Researcher: The target is methylated-DNA--[protein]-cysteine S-methyltransferase from a Clostridia bacterium: MYYSIWHTEFGWMGALGDEQGLAYIVLPKSAEAEVFEILKRHATTDRLEEKPSLFADLIREINCYFQGAAFDFTRFKLQWQLVTPYRQKVLRKAMEIPYGETRTYKWLAEAVGNPKGSRSVGQAMANNPWPIVVPCHRVIGTGGKLTGFGGGLALKERLLALEAGQSK

The starting design is a 79-residue minibinder: QVSREYWYELFMEVMKELKQLIKKAKSKEKRRALNKIRRKFRDELNKYGKNLTEKQFKRFKKRLRRELRREIRRFRRSQ

The two are predicted to dock like this:
């Protein structure tokens, strides 16, 4: 299994994957070593080899995204088999939320045919293996409440501000 | 369609130039005005700068750079 770690203006990020697609994305952290430890924990094999060339397009688009580029990221192949069929359904629906827009957990629960399942949808968002590429940060609580984000609420707020064109 | 590489290059050129001007700005008012310009060009690049032929992209790029220089000059004259 391959990985890359790169620096962004939001911090150190990492990606994990192979020829079958992306297995995991690490949201920005303050230290490169922290990113590597997270990648190791999510590796599905004992062998982890650095291969930046495999992630070159992803790295470039994420760096542009942090500068305000509006990508849908649908070009990147994801290892969907790593999540349950229910979570696949929820995450695919979340990918339909346009850049600069948000939806509620209730909306997402209803959209996947589970109208009483806002908590289970929130768990799917919090455990999203591919943050940014699958835009879980665009799913918010009622009244604009920020919950259920694996990278912390401060980062979620920054990503939403970025997409709104606000300098924070 | 034009290569994504050319779009990335133009986008980063424009955003980085405006970011440097914002960083050097001495007042909150100046930073707000420059951020408004940055948002305008960000939105234009996101909306119109993709899915173009090579010929269309060259025209777009030339026009966008001219507009950027004009907006920066207008900002400087108003300060």
């Amino acid at each position: 299994m391959y990985y890359s770690i790169w620096h962004t203006e939001f911090g150190w990020m990492g990606a994990l994957g192979d020829e079958q697609g992306l297995a995991y994305i690490v949201l920005p952290k303050s230290a490169e070593a922290e990113v590597f430890e997270i990648l190791k924990r999510h590796a599905t094999t004992d062998r982890l080899e650095e291969k930046p060339s495999l992630f070159a397009d992803l790295i470039r688009e994420i760096n542009c995204y942090f500068q305000g580029a509006a990508f849908d990221f649908t070009r990147f192949k994801l290892q969907w088999q790593l999540v349950t069929p229910y979570r696949q359904k929820v995450l695919r629906k979340a990918m339909e939320i346009p850049y600069g827009e948000t939806r509620t957990y209730k909306w997402l629960a209803e959209a996947v045919g589970n109208p009483k399942g806002s908590r289970s949808v929130g768990q799917a968002m919090a455990n999203n293996p591919w943050p940014i590429v699958v835009p879980c940060h665009r799913v918010i609580g009622t009244g604009g409440k920020l919950t259920g984000f694996g990278g912390g609420l401060a980062l979620k707020e920054r990503l939403l501000a970025l997409e709104a064109g606000q300098s924070k | 369609q034009v290569s994504r590489e050319y779009w990335y290059e133009l986008f980063m050129e424009v955003m980085k130039e405006l970011k440097q001007l914002i960083k050097k700005a001495k007042s909150k008012e100046k930073r707000r005005a420059l951020n408004k310009i940055r948002r305008k060009f960000r939105d234009e690049l996101n909306k119109y700068g993709k899915n173009l032929t090579e010929k269309q992209f060259k025209r777009f790029k030339k026009r966008l750079r001219r507009e950027l220089r004009r907006e920066i000059r207008r900002f400087r004259r108003s300060q």

Where does it sit?

Modeller: Its first helix lies against a target helix bearing R60, E61, C64 and Q67, and against the target's following loop, G68 to F71. Its second helix meets the same loop and reaches toward target L162 and G165. Every structure and binding outcome here is a prediction from a modelled interface, not a measurement.

Researcher: Each round makes substitutions in the incumbent, the best binder so far. In the model, does Q20→R tighten or loosen the complex?

Modeller: Neither; the modelled binding is about the same. Neither glutamine nor arginine at this first-helix position keeps a contact with the target, so the added charge appears to have no partner there. The starting design remains the incumbent.

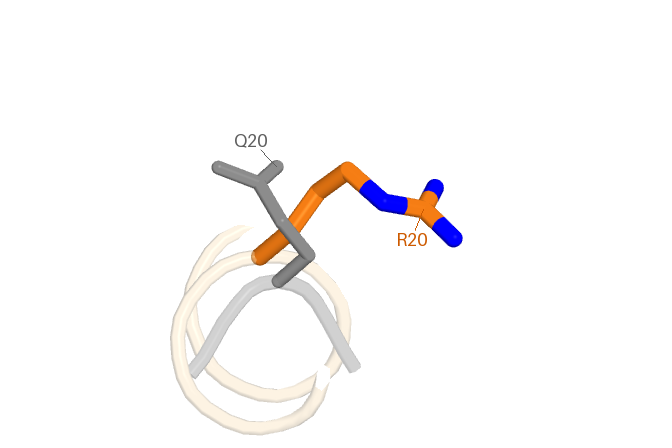
Q20→R, with the old side chain gray and the new one orange; target residues, blue in close-ups, are too distant to appear here. These views use one predicted model apiece and draw its polar contacts as dashes; the text goes by what most predictions agree on, which may be fewer bonds.

Researcher: Any predicted binding penalty from R39→S?

Modeller: None, and no bonus either. Binder R39, on the second helix, hydrogen-bonds to the backbone of target G165. The short serine loses that bond, and binder R42 loses its bond to the backbone of target L162. These bonds seem to matter little here. The incumbent keeps R39.

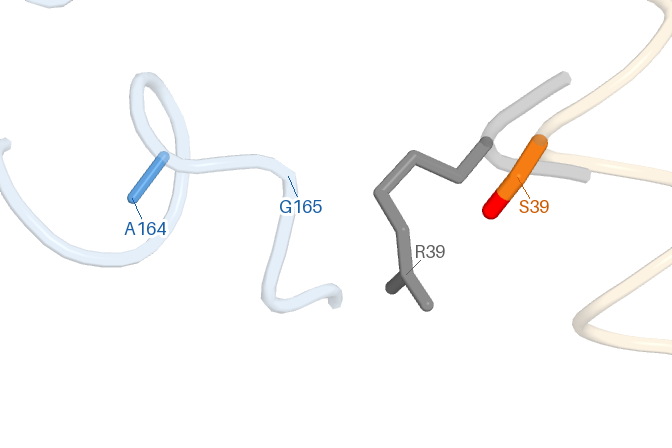
R39→S beside target A164 and G165.

Researcher: True or false: the E9→D + L21→M variant is predicted to outperform the incumbent in binding.

Modeller: True, it is predicted to outperform it, and both substitutions carry forward. The contacts don't explain why. Neither first-helix position steadily touches the target before or after, and binder R39 and R42 lose their hydrogen bonds to the target backbone. Neither substitution can be credited alone.

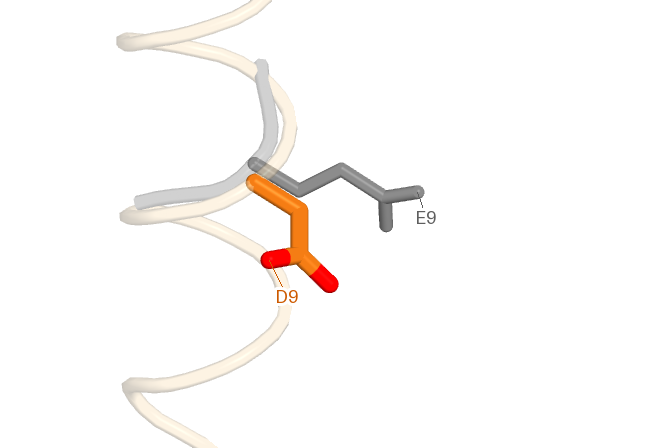
The binder's E9→D, with no target residue near enough to draw.

Researcher: With E17→P, would you expect a stronger or weaker binder?

Modeller: Far weaker, by prediction, so E17 stays. Neither residue has a lasting target contact, but binder M15 and R38 both let go of target Q67. Proline lacks the backbone hydrogen that a helix needs for its internal bonding, so it probably distorts the first helix and displaces side chains that do touch.

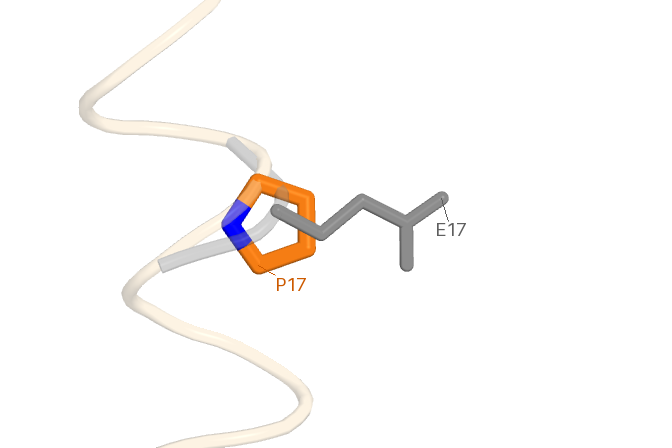
E17→P, with no target residue in range.

Researcher: What is the expected affinity change for K16→L?

Modeller: An expected increase, and L16 joins the incumbent. The lysine holds no steady contact, whereas leucine rests against target Q67, alongside binder M12 and M15 on the first helix. Glutamine has a polar tip but a hydrocarbon stem, and extending the nonpolar patch around it plausibly explains the gain.

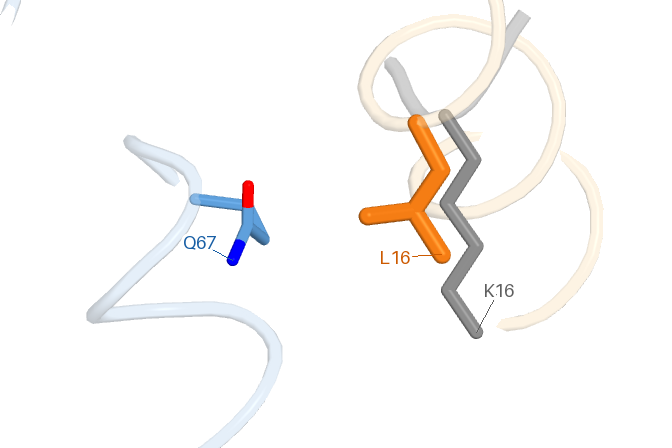
K16→L beside target Q67.

Researcher: In the model, does F11→H + K50→E tighten or loosen the complex?

Modeller: It loosens the modelled complex greatly, and neither is kept. Binder F11, on the first helix, covers target C64, Q67, G68 and A69, where helix turns into loop. The smaller, more polar histidine retains only target C64 and A69. In the binder's loop, glutamate loses K50's hydrogen bond to the backbone of target A70. Binder W7, Y8 and M12 also shed contacts, though binder R4 gains some. Either substitution could be responsible.

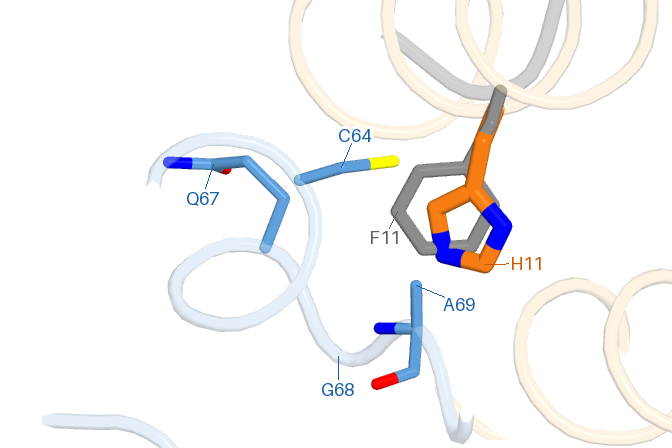
F11→H with target C64, Q67, G68 and A69.

Researcher: Any computed binding penalty from V2→P?

Modeller: Yes, a computed penalty, so V2 stays. This position lies in the loop before the binder's first helix, and neither residue engages the target steadily. The contacts leave this result unexplained.

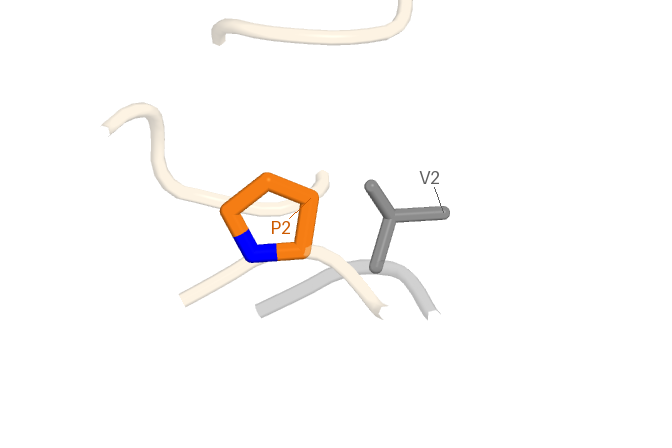
V2→P, with no target residue close enough to show.

Researcher: True or false: E5→H + N46→K is predicted to bind better than the incumbent.

Modeller: False, it is predicted to underperform badly, and the incumbent stands. Binder N46, on the second helix, hydrogen-bonds to the backbone of target G68 and A70 and nestles against target A69 and A70. Lysine only grazes the last of these. Meanwhile, histidine trades binder E5's salt bridge with target R60 for a hydrogen bond and packing. Binder Y8 also loses its bond to target R75, and binder F11 leaves target G68. The lost hold on the loop is a likely cause, though the substitutions aren't separated.

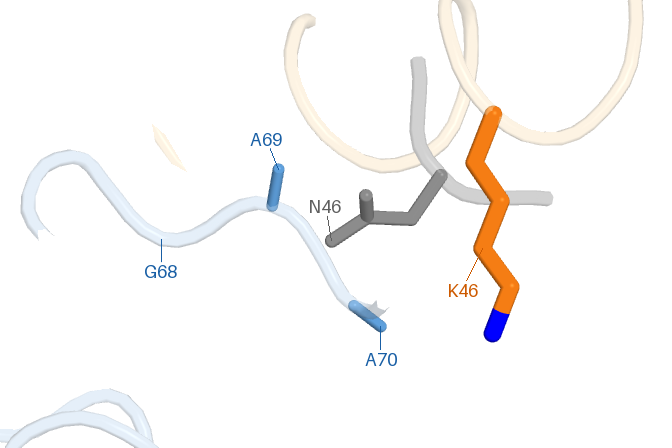
N46→K with target G68, A69 and A70.

Researcher: Would M15→Q + R39→L give a stronger or weaker predicted binder?

Modeller: Weaker, in the prediction, so the pair is dropped. Glutamine still lies against target Q67, and leucine against target G165, as the incumbent's arginine does. The losses are among neighbours: binder L16 and R38 part from target Q67, and binder M12 from target N63, while binder K19 moves onto target Q67. A polar residue may unsettle the first helix's nonpolar patch, but this round can't assign the blame.

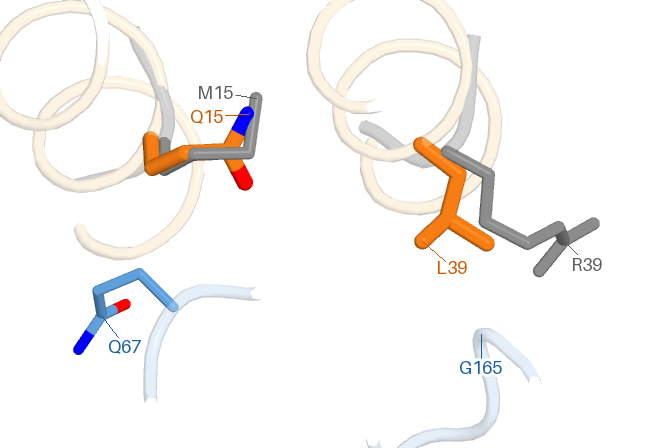
M15→Q + R39→L with target Q67 and G165.

Researcher: What affinity change is expected for F11→M + R42→Q?

Modeller: A predicted decrease, and neither carries forward. Methionine keeps target C64 and A69 but misses target Q67 and G68. On the second helix, R42 leans on target G68, whereas glutamine meets target A69 and A70, hydrogen-bonding to the latter's backbone. The whole binder shifts: its R4 and Y8 gain contacts with target D57, while its W7 leaves target A69 and its Y8 leaves target F71. The new arrangement apparently doesn't repay the losses.

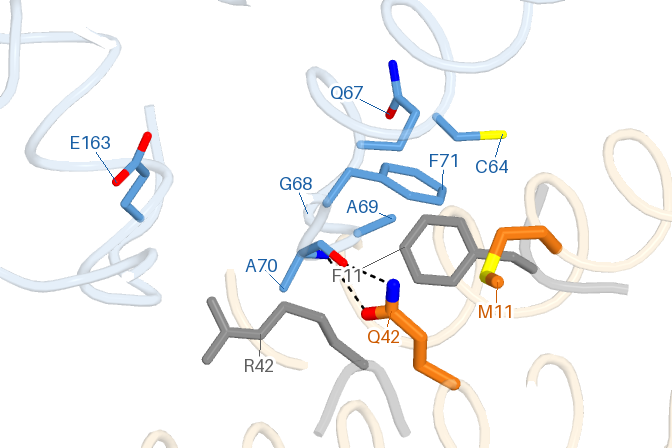
F11→M + R42→Q with target C64, Q67 through F71, and E163.

Researcher: Does Y8→F + K50→H tighten or loosen the modelled complex?

Modeller: It loosens the modelled complex, so the incumbent holds. Phenylalanine preserves this first-helix ring's packing against target R60, E61, C64 and F71, but without the hydroxyl it cannot hydrogen-bond to target E61 and R75. Histidine preserves the bond to the backbone of target A70. Binder W7, F11 and L16 lose some packing, and binder R4 gains a backbone bond to target D72. The missing hydroxyl is the likelier cause, although it isn't tested alone.

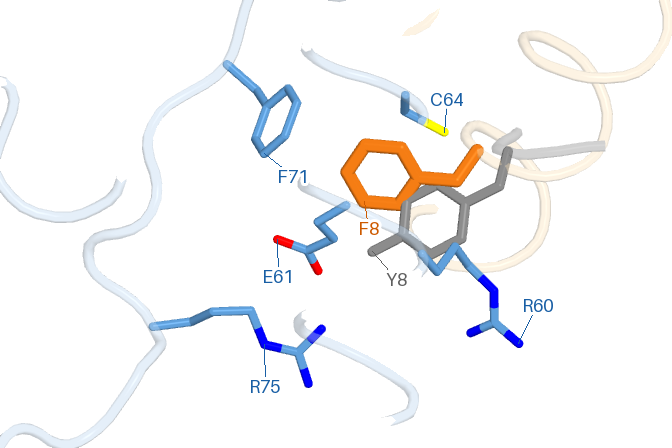
Y8→F with target R60, E61, C64, F71 and R75.

Researcher: Any predicted binding penalty from N35→R + N46→T?

Modeller: Yes, a penalty is predicted, and the pair is set aside. Position 35, on the second helix, merely brushes the target, at S167 before and K168 after. Threonine keeps none of binder N46's hold on the loop, and binder F11 and K50 lose target G68 and A70 respectively. Threonine is polar, but probably too short to stand in for asparagine's amide.

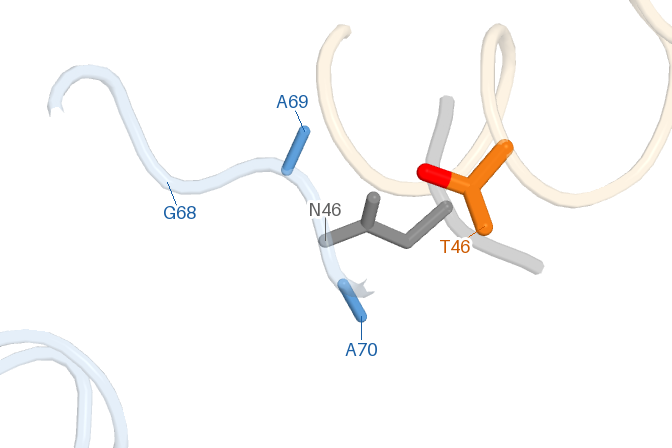
N46→T with target G68, A69 and A70.

Researcher: True or false: Y6→G + F11→M would outperform the incumbent in modelled binding.

Modeller: False, it would underperform in the model, and neither is retained. This time methionine keeps target G68 and A69 and misses target C64 and Q67, again covering only part of the ring's footprint. Binder position 6 has no stable target contact either way, but flexible glycine could add a cost by destabilizing the first helix.

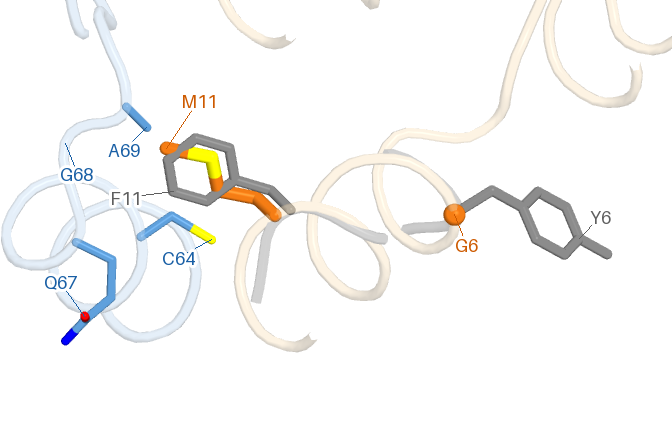
Y6→G + F11→M with target C64, Q67, G68 and A69.

Researcher: With N46→V, would you expect a stronger or weaker binder?

Modeller: A far weaker one is expected, so N46 stays. Valine only skims target A69 and A70, the hydrogen bonds to the loop backbone vanish, and binder F11 slips off target G68. This substitution isolates position 46. Asparagine's amide can both donate and accept hydrogen bonds, and its reach seems to suit this backbone in a way lysine, threonine and valine don't.

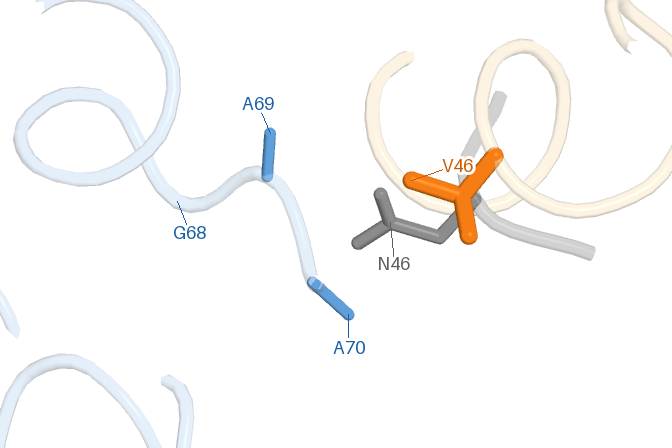
N46→V with target G68, A69 and A70.

Researcher: What is the expected affinity change for F11→A + R39→N?

Modeller: A large predicted decrease, leaving the incumbent in place. The variant can't be placed reliably on the target, so its contacts are unknown. Alanine removes the ring spanning the target's helix-to-loop turn, and asparagine replaces the arginine against target G165. Since serine at 39 is tolerated in an earlier round, losing the ring is the more probable cause.

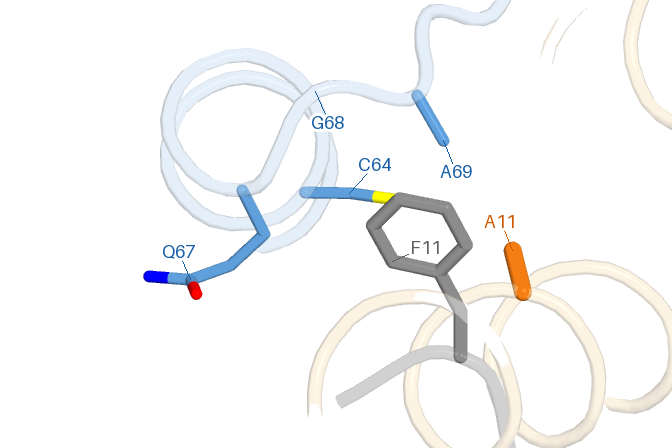
F11→A with target C64, Q67, G68 and A69.

Researcher: In the model, does N35→R + R39→L tighten or loosen the complex?

Modeller: It tightens the modelled complex, and both enter the incumbent. Position 35 swaps a glancing contact with target S167 for one with target K168, and leucine takes over arginine's packing against target G165. Binder R42 gains a hydrogen bond to target Y99, so the pair may help by repositioning that neighbour. Each also appears in an earlier losing pair, which suggests their partners caused those losses, but neither is isolated here.

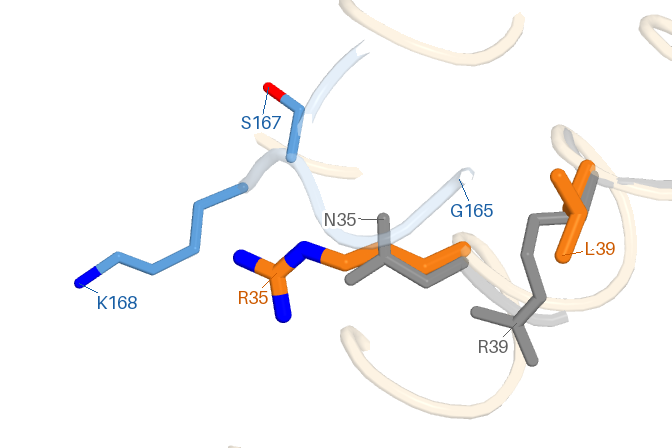
N35→R + R39→L with target G165, S167 and K168.

Researcher: Any predicted binding penalty from R38→W + L39→S?

Modeller: Yes, a predicted penalty, so R38 and L39 stay. On the second helix, tryptophan loses arginine's hydrogen bond to target Q67 and hardly meets target Q67 or G68, while serine scarcely reaches target G165. Binder R42 loses its bonds to target Y99 and L162, and binder M15 leaves target Q67, though binder K19 gains a bond there. Both substitutions may contribute.

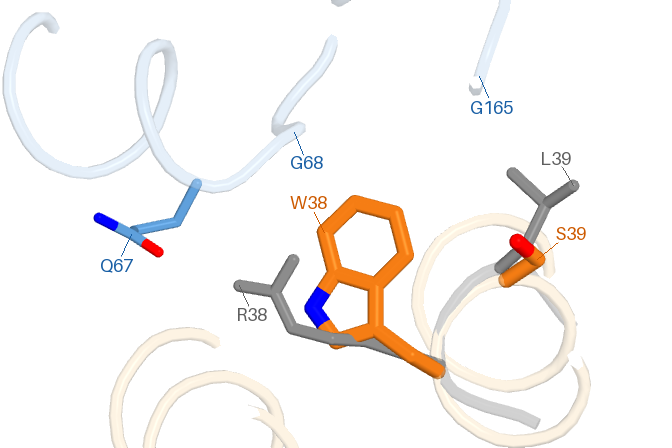
R38→W + L39→S with target Q67, G68 and G165.

Researcher: Which design is best overall?

Modeller: The one carrying E9→D + K16→L + L21→M + N35→R + R39→L: QVSREYWYDLFMEVMLELKQMIKKAKSKEKRRALRKIRLKFRDELNKYGKNLTEKQFKRFKKRLRRELRREIRRFRRSQ

It is predicted to bind far better than the start, with a confidently modelled interface. In this complex, binder D9 forms a salt bridge with target R60, a contact absent when that substitution first appears.

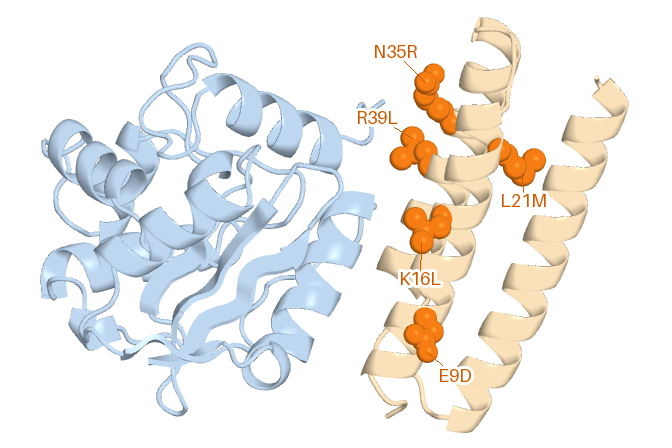
The whole final complex, with the target pale blue, the binder pale orange and side chains that differ from the start as orange spheres.

Researcher: What does this target want from a binder?

Modeller: The predictions favor a close fit around the target's stretch from C64 to F71. The clearest preference is asparagine at binder position 46, bonding to the loop backbone. Paired substitutions also point to phenylalanine at 11, spanning the turn, and tyrosine at 8, whose hydroxyl reaches target E61 and R75.

Around target Q67, they favor nonpolar packing from binder L16 and probably M15, with a hydrogen bond from binder R38. Binder R35 and L39 are favored together, beside an R42 that reaches target Y99.

They disfavor proline within the first helix or at binder position 2, smaller or more polar residues at 11, and replacements at 46 that give up the backbone hydrogen bonds.